User: The target is a bacterial cytidine deaminase.

Target sequence: MTKVTERELVQAAAQARRRAVAPYSRFKVGAALLTRQGQVITGANVESASYGLTCCAERVALFAALTAGEKDFLGLAIVARVPAGPMPCGACRQILAEYAPRATVWVADSRALRRVRHFRVEELLPHPFLAKHLSD

Starting binder: SPEDLFLSMSVAEANALADFAVAKGSKEQLVAFARMLKRAAKKVKDPKRRNNIQFIYYEIANLADDLGADVELYEGVDEEEEFLQLYEKFLRAR

Predicted starting complex, target first:
């Protein structure tokens, strides 16, 4: 069984981006999440006219993986038409810090997929809000 | 065939054509190019070369999609004619 590479993950995210449902902003994002077992789970953003209901591509992929019972993640690729690649928003950084804290995040511009930047989730959100901070 | 012409290019020339297509390709030319790239990738055994062609494919397919043309579904494209027009434009621009 061939190991999934960073390059293959970026390509999966690029393909997923084409499925984005972004009728309001037309800003399309694709994401591909790599599990410890070598599975690739993809997502694309889905927009709502009610902004609180809009779901980022990385959250779509992560929530699908979590509800499928996956719990260890090695990497996440995010692709959008953004110079040097898209950075996750703060809400997405928080969710990643909770459920994929040790993952590497690769970001690429859909126009230049071979030029990839990478970050550890820890670098993106060094001091996340933790569940234990919630009152009982 | 267009894929055989593409496969006869050096890596540098193939990458330059791809950059030109991203910058200057019409919707129909991008569809034709993407379809040719998919056929070319099937003919290449070297994983490194195939992967490079696949990256170009995804870049072109995403751009065509942004312009309203799904490269798998878009109809009415004379693929050979459109690719050769793109290639001629590329050669004149060099």

All structures and changes in binding here are computed predictions, unconfirmed by measurement.

What does L63->E do in the binder's fourth helix?

Advisor: It scores above the start and becomes the parent. Leucine only grazes the target's R81, whereas glutamate forms a salt bridge with it and rests against R111. The binder's D65 also gains a bridge to target R18. An acid probably suits this spot between arginines.

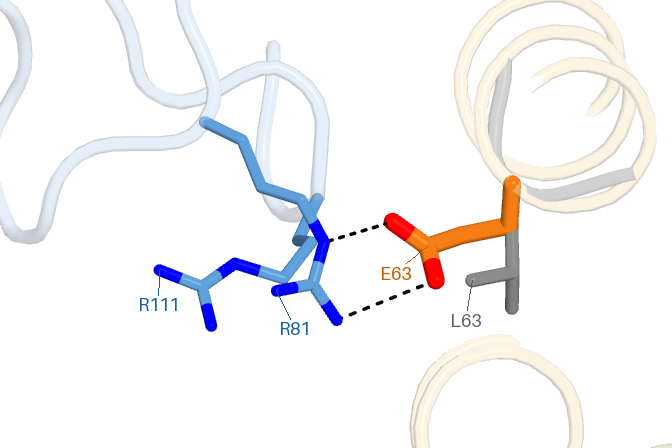
L63->E beside R81 and R111, with the old side chain gray, the new one orange and target residues blue. The close-ups each come from a single predicted structure, whose polar contacts are dashed; the text goes by what most predictions agree on, which may be fewer bonds.

User: What about E59->M?

Advisor: It scores level with the parent, which stays. Glutamate lies against target R111, A112 and L113, hydrogen-bonds to the L113 backbone and pairs with R114. Methionine keeps only the R111 and L113 packing, but the binder's D19 picks up R114, perhaps compensating.

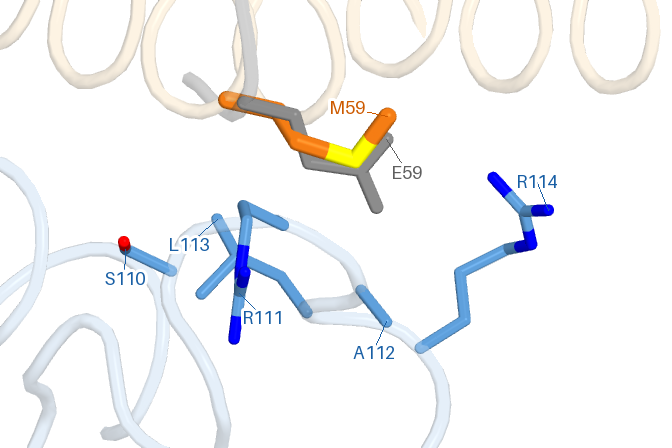
E59->M with target residues S110 through R114.

User: And N15->D + F55->L + D65->E?

Advisor: This variant scores below the parent. In the second helix, D15 turns a hydrogen bond with target R114 into a salt bridge. However, L55 loses phenylalanine's contact with target V10, E65 keeps R18 but loses K28, and the binder's D70 lets go of R18. No single edit can be blamed.

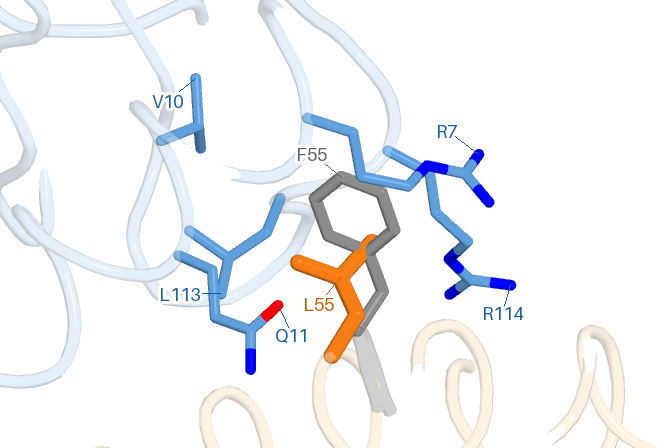
F55->L among target R7, V10, Q11, L113 and R114.

User: How does A18->V + Y58->A + D66->I fare?

Advisor: It falls far below the parent, with no reliable binding arrangement predicted. In the parent, A18 just brushes target R114, Y58 covers Q11 and Q15, and D66 bridges to R17 and K28. Removing both the ring and the charge plausibly costs too much.

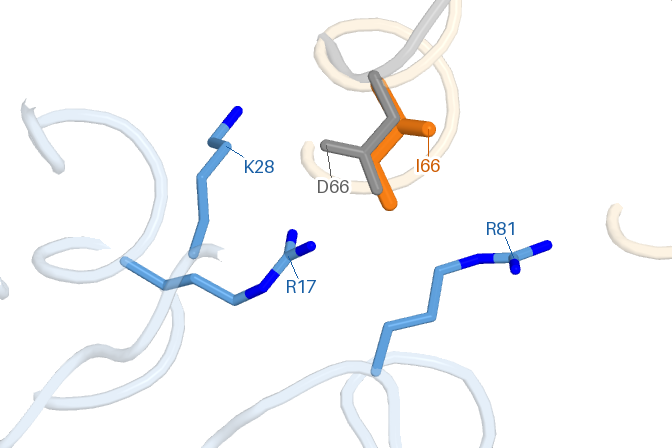
D66->I near target R17, K28 and R81, with the variant laid onto the parent's pose.

User: What happens with V71->Q, in a binder loop?

Advisor: The score is about unchanged, so the parent stays. Valine hardly reaches target R18, and glutamine finds no lasting partner. Contacts elsewhere come and go with no net benefit.

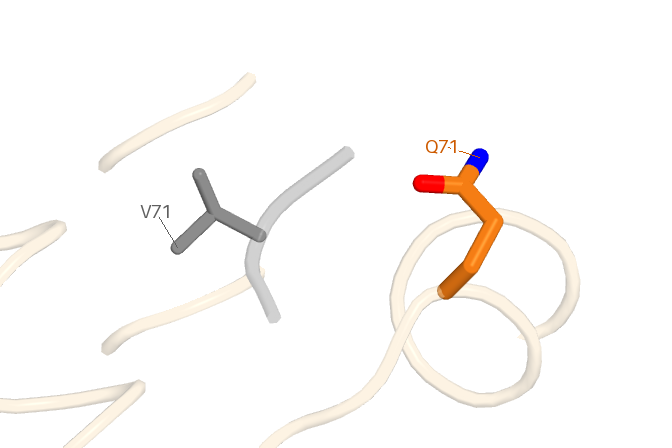
V71->Q, with the old binder laid onto the new pose and no target residue close enough to draw.

User: And N52->E + E59->Y + E63->W?

Advisor: That scores far below the parent, and the prediction cannot place the binder with confidence. N52 is marginal, near target R7, but E59 and E63 pair with target R114 and R81. Bulky rings may crowd this region while giving up those pairings.

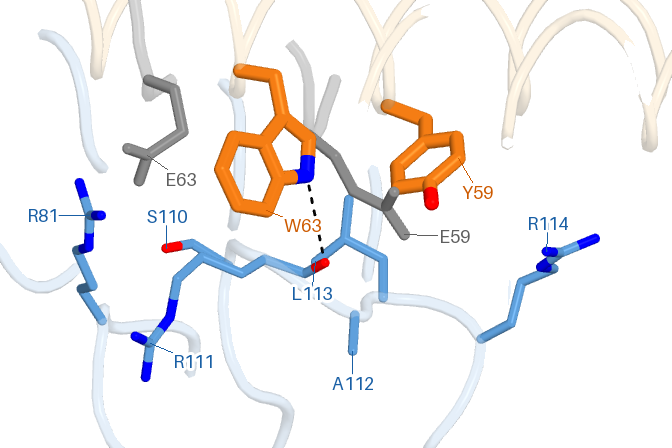
E59->Y + E63->W with target R81 and S110 through R114.

User: What does N62->Q do?

Advisor: It lands far below the parent. Both amides hydrogen-bond to target R17 and the A14 backbone and touch S110, but glutamine leans on A14 instead of R18. The binder's D65 also loses R18. The extra methylene may disturb a close fit, though the contacts hardly explain so large a drop.

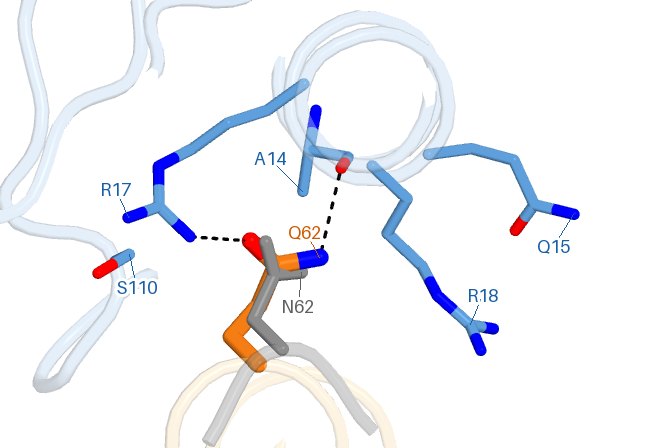
N62->Q among target A14, Q15, R17, R18 and S110.

User: What about Q54->K?

Advisor: It roughly ties with the parent and is not kept. Either side chain only skims target Q11, which may be why the added charge matters little.

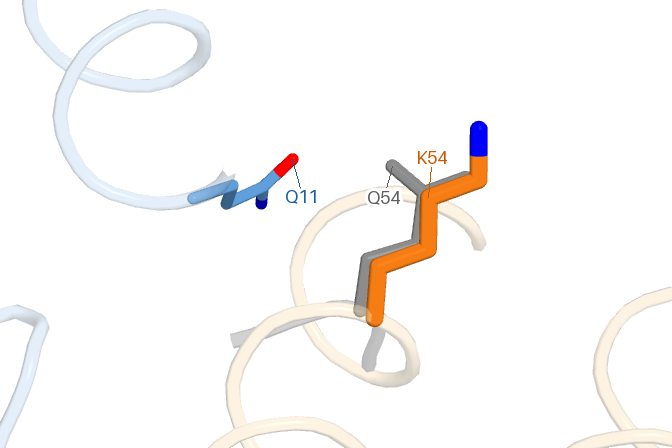
Q54->K beside target Q11.

User: And E63->R?

Advisor: This one scores far below the parent. The salt bridge to target R81 and the packing on R111 disappear, leaving a positive charge next to R81. Repulsion is the likely cause, consistent with glutamate outscoring leucine here.

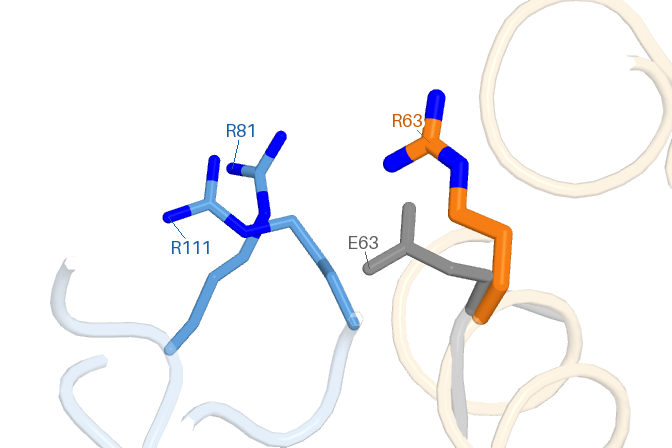
E63->R near target R81 and R111.

User: How about F55->Y + I56->E + E63->R?

Advisor: The variant sits far below the parent. Y55 retains target R7, L113 and R114 but loses V10 and Q11, while E56 lacks even isoleucine's faint contact with R114. R63 again faces target R81. That edit causes a large drop alone, so little can be learned about the others.

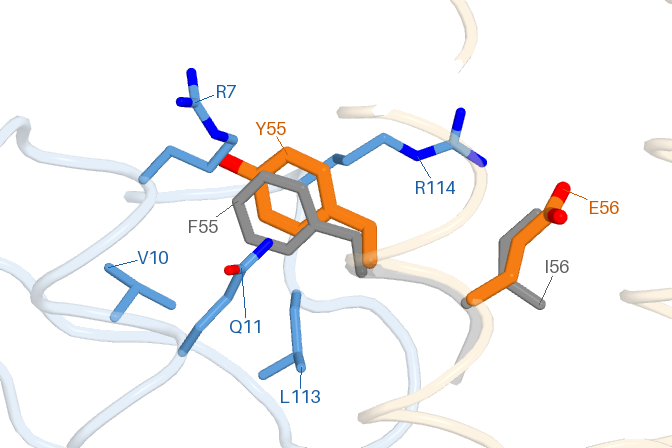
F55->Y + I56->E with target R7, V10, Q11, L113 and R114.

User: What comes of D19->I + Y57->M + E59->Y?

Advisor: It scores far below the parent, without a dependable predicted complex. D19 and Y57 only graze target R114 and R18, whereas E59 nestles against R111 through R114. Tyrosine may fit that stretch poorly, but it is not tested alone.

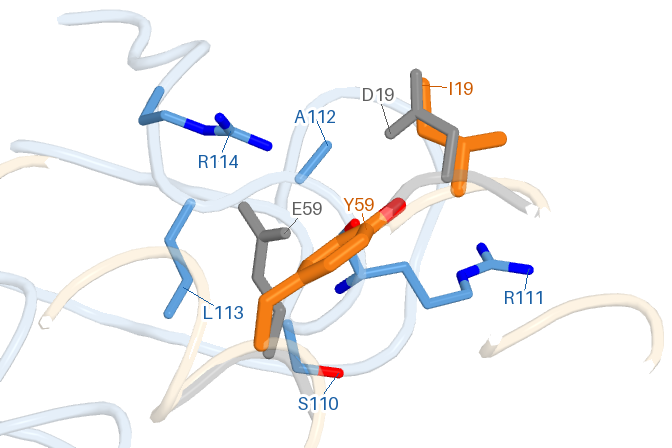
E59->Y + D19->I near target S110 through R114, with the variant laid onto the parent's pose.

User: And A18->W + Y57->Q + E59->Q?

Advisor: The result is far below the parent, and the binder's placement is uncertain. Q59 removes the charge that pairs with target R114, yet uncharged methionine is tolerated there. Tryptophan crowding A18's place near R114, or the loss of the peripheral Y57 ring, could also contribute.

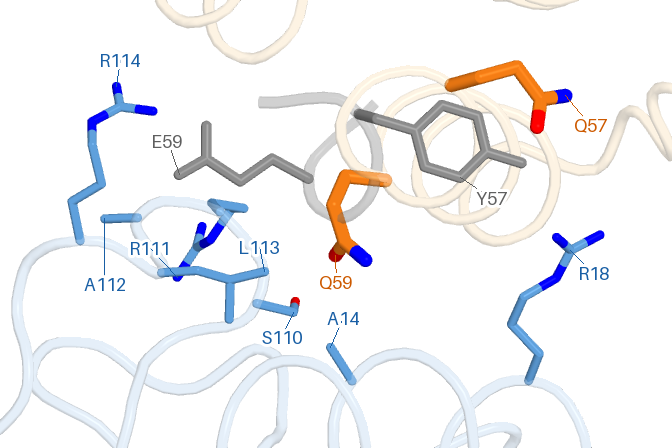
E59->Q + Y57->Q with target A14, R18 and S110 through R114.

User: What about N15->D + F55->L + Y58->L?

Advisor: It scores above the parent and replaces it. D15 forms a salt bridge with target R114, and L55 keeps R7, Q11 and L113 while releasing V10 and R114. L58 retains tyrosine's contacts with Q11 and Q15 and adds A14. The binder's D19 and N51 also gain bonds to target R114 and Q11.

The same edits at 15 and 55 lose ground alongside D65->E, so a compact leucine fitting the target helix may make the difference, although Y58->L is not isolated.

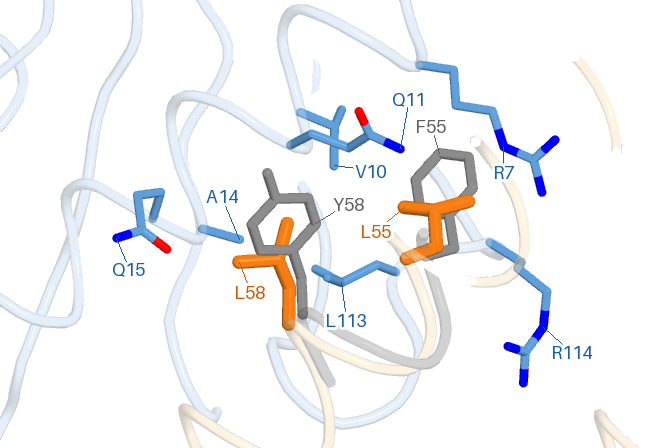
F55->L + Y58->L with target R7, V10, Q11, A14, Q15, L113 and R114.

User: What does L55->M do?

Advisor: Methionine scores above leucine, making this the parent. Both touch target R7, Q11 and L113, so the contacts don't explain the gain. A flexible, unbranched chain may simply settle better among them.

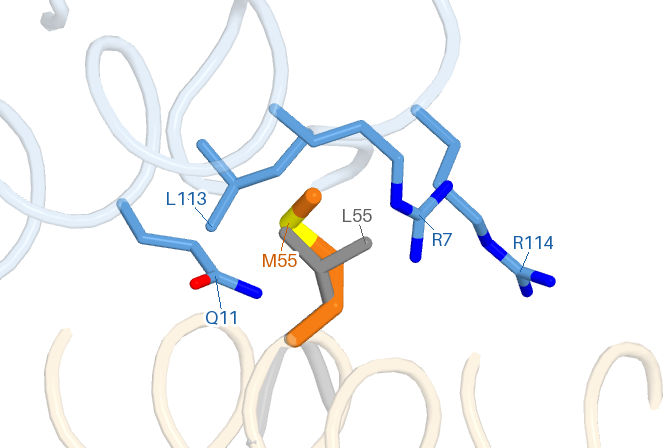
L55->M among target R7, Q11, L113 and R114.

User: And V22->L + N52->M + A61->R?

Advisor: Together they score far below the parent. L22 touches target R111 as valine does, and position 52 stays marginal. R61 still lies against target R18 but brings a like charge beside it, and the binder's N62 loses its R18 contact. Repulsion is a plausible cause, though the edits come together.

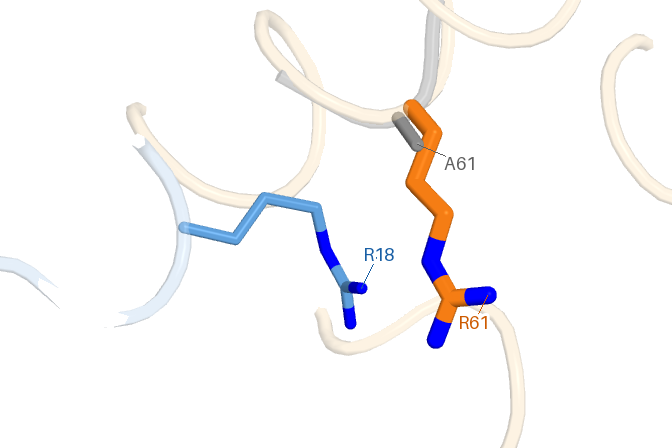
A61->R beside target R18.

User: How does M36->L fare, in the third helix?

Advisor: It comes out about even with the parent, which stays. Neither residue makes sustained contact with the target, and the swap preserves hydrophobic character.

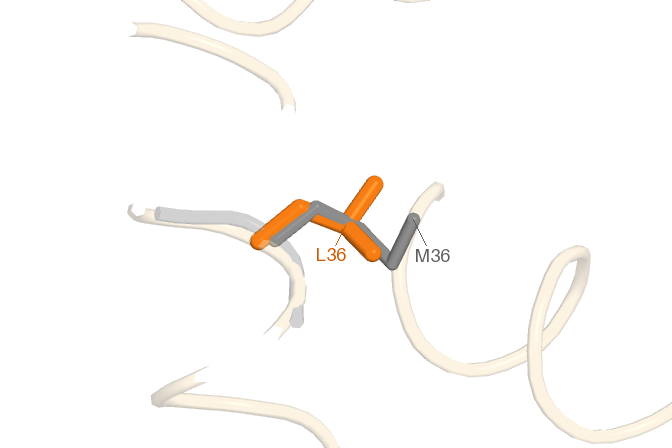
M36->L, with no target residue close enough to draw.

User: What about D19->E + E59->K + A61->K?

Advisor: It scores far below the parent and yields no trustworthy arrangement. In the parent, D19 pairs with target R115, E59 hydrogen-bonds to the L113 backbone, and A61 touches R18. The lysines would put positive charge near target R111 and R18, which probably matters more than lengthening the acid at 19.

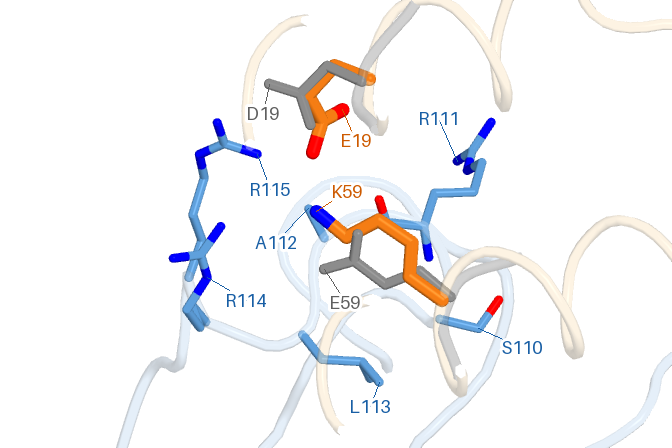
E59->K + D19->E near target S110 through R115, with the variant laid onto the parent's pose.

User: And D65->E?

Advisor: It scores on a par with the parent and is not adopted. Either acid bridges to target R18, though the binder's A61 loses its contact there. Side-chain length seems to matter little at 65 in this parent.

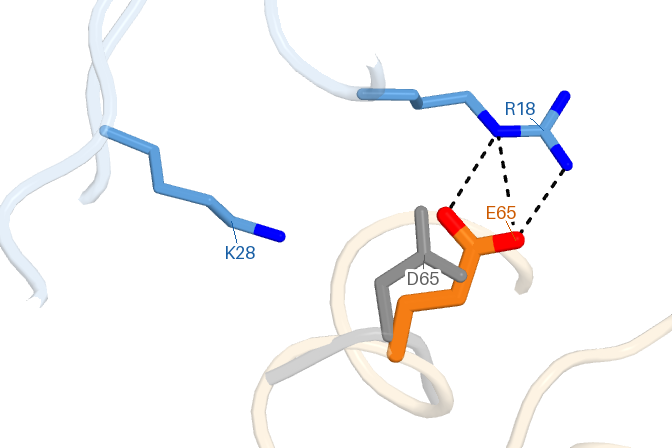
D65->E with target R18 and K28.

User: Which design is best overall, and what does this target want?

Advisor: The best carries N15->D + F55->M + Y58->L + L63->E. It scores far above the start, with a confidently predicted interface.

Final binder: SPEDLFLSMSVAEADALADFAVAKGSKEQLVAFARMLKRAAKKVKDPKRRNNIQMIYLEIANEADDLGADVELYEGVDEEEEFLQLYEKFLRAR

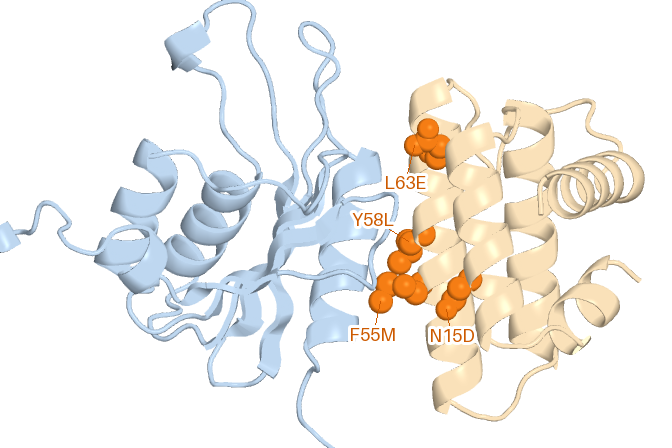
The final complex, with the target pale blue, the binder pale orange and side chains that differ from the start as orange spheres.

The predictions favor acids facing this arginine-rich surface. The clearest case is the binder's E63 against target R81. Binder D66 pairs with target R17, K28 and R81, and an acid of either length at 65 meets R18. From the second helix, D15 and D19 reach target R114 and R115, though their individual value is not established.

Along the fourth helix, they favor methionine at 55 against target R7, Q11 and L113, and probably leucine at 58 against Q11, A14 and Q15. Asparagine at 62 bonds to target R17 and the A14 backbone. Position 59 accepts glutamate or methionine against target R111 and L113, and alanine at 61 sits against R18.

Avoid arginine at 63 and glutamine at 62, each costly alone. Positive charge at 59 or 61, tyrosine at 59 and loss of the acid at 66 also look unfavorable, though only in combined edits. The swaps tried at 36, 54 and 71, where the binder has little or no target contact, offer no predicted gain.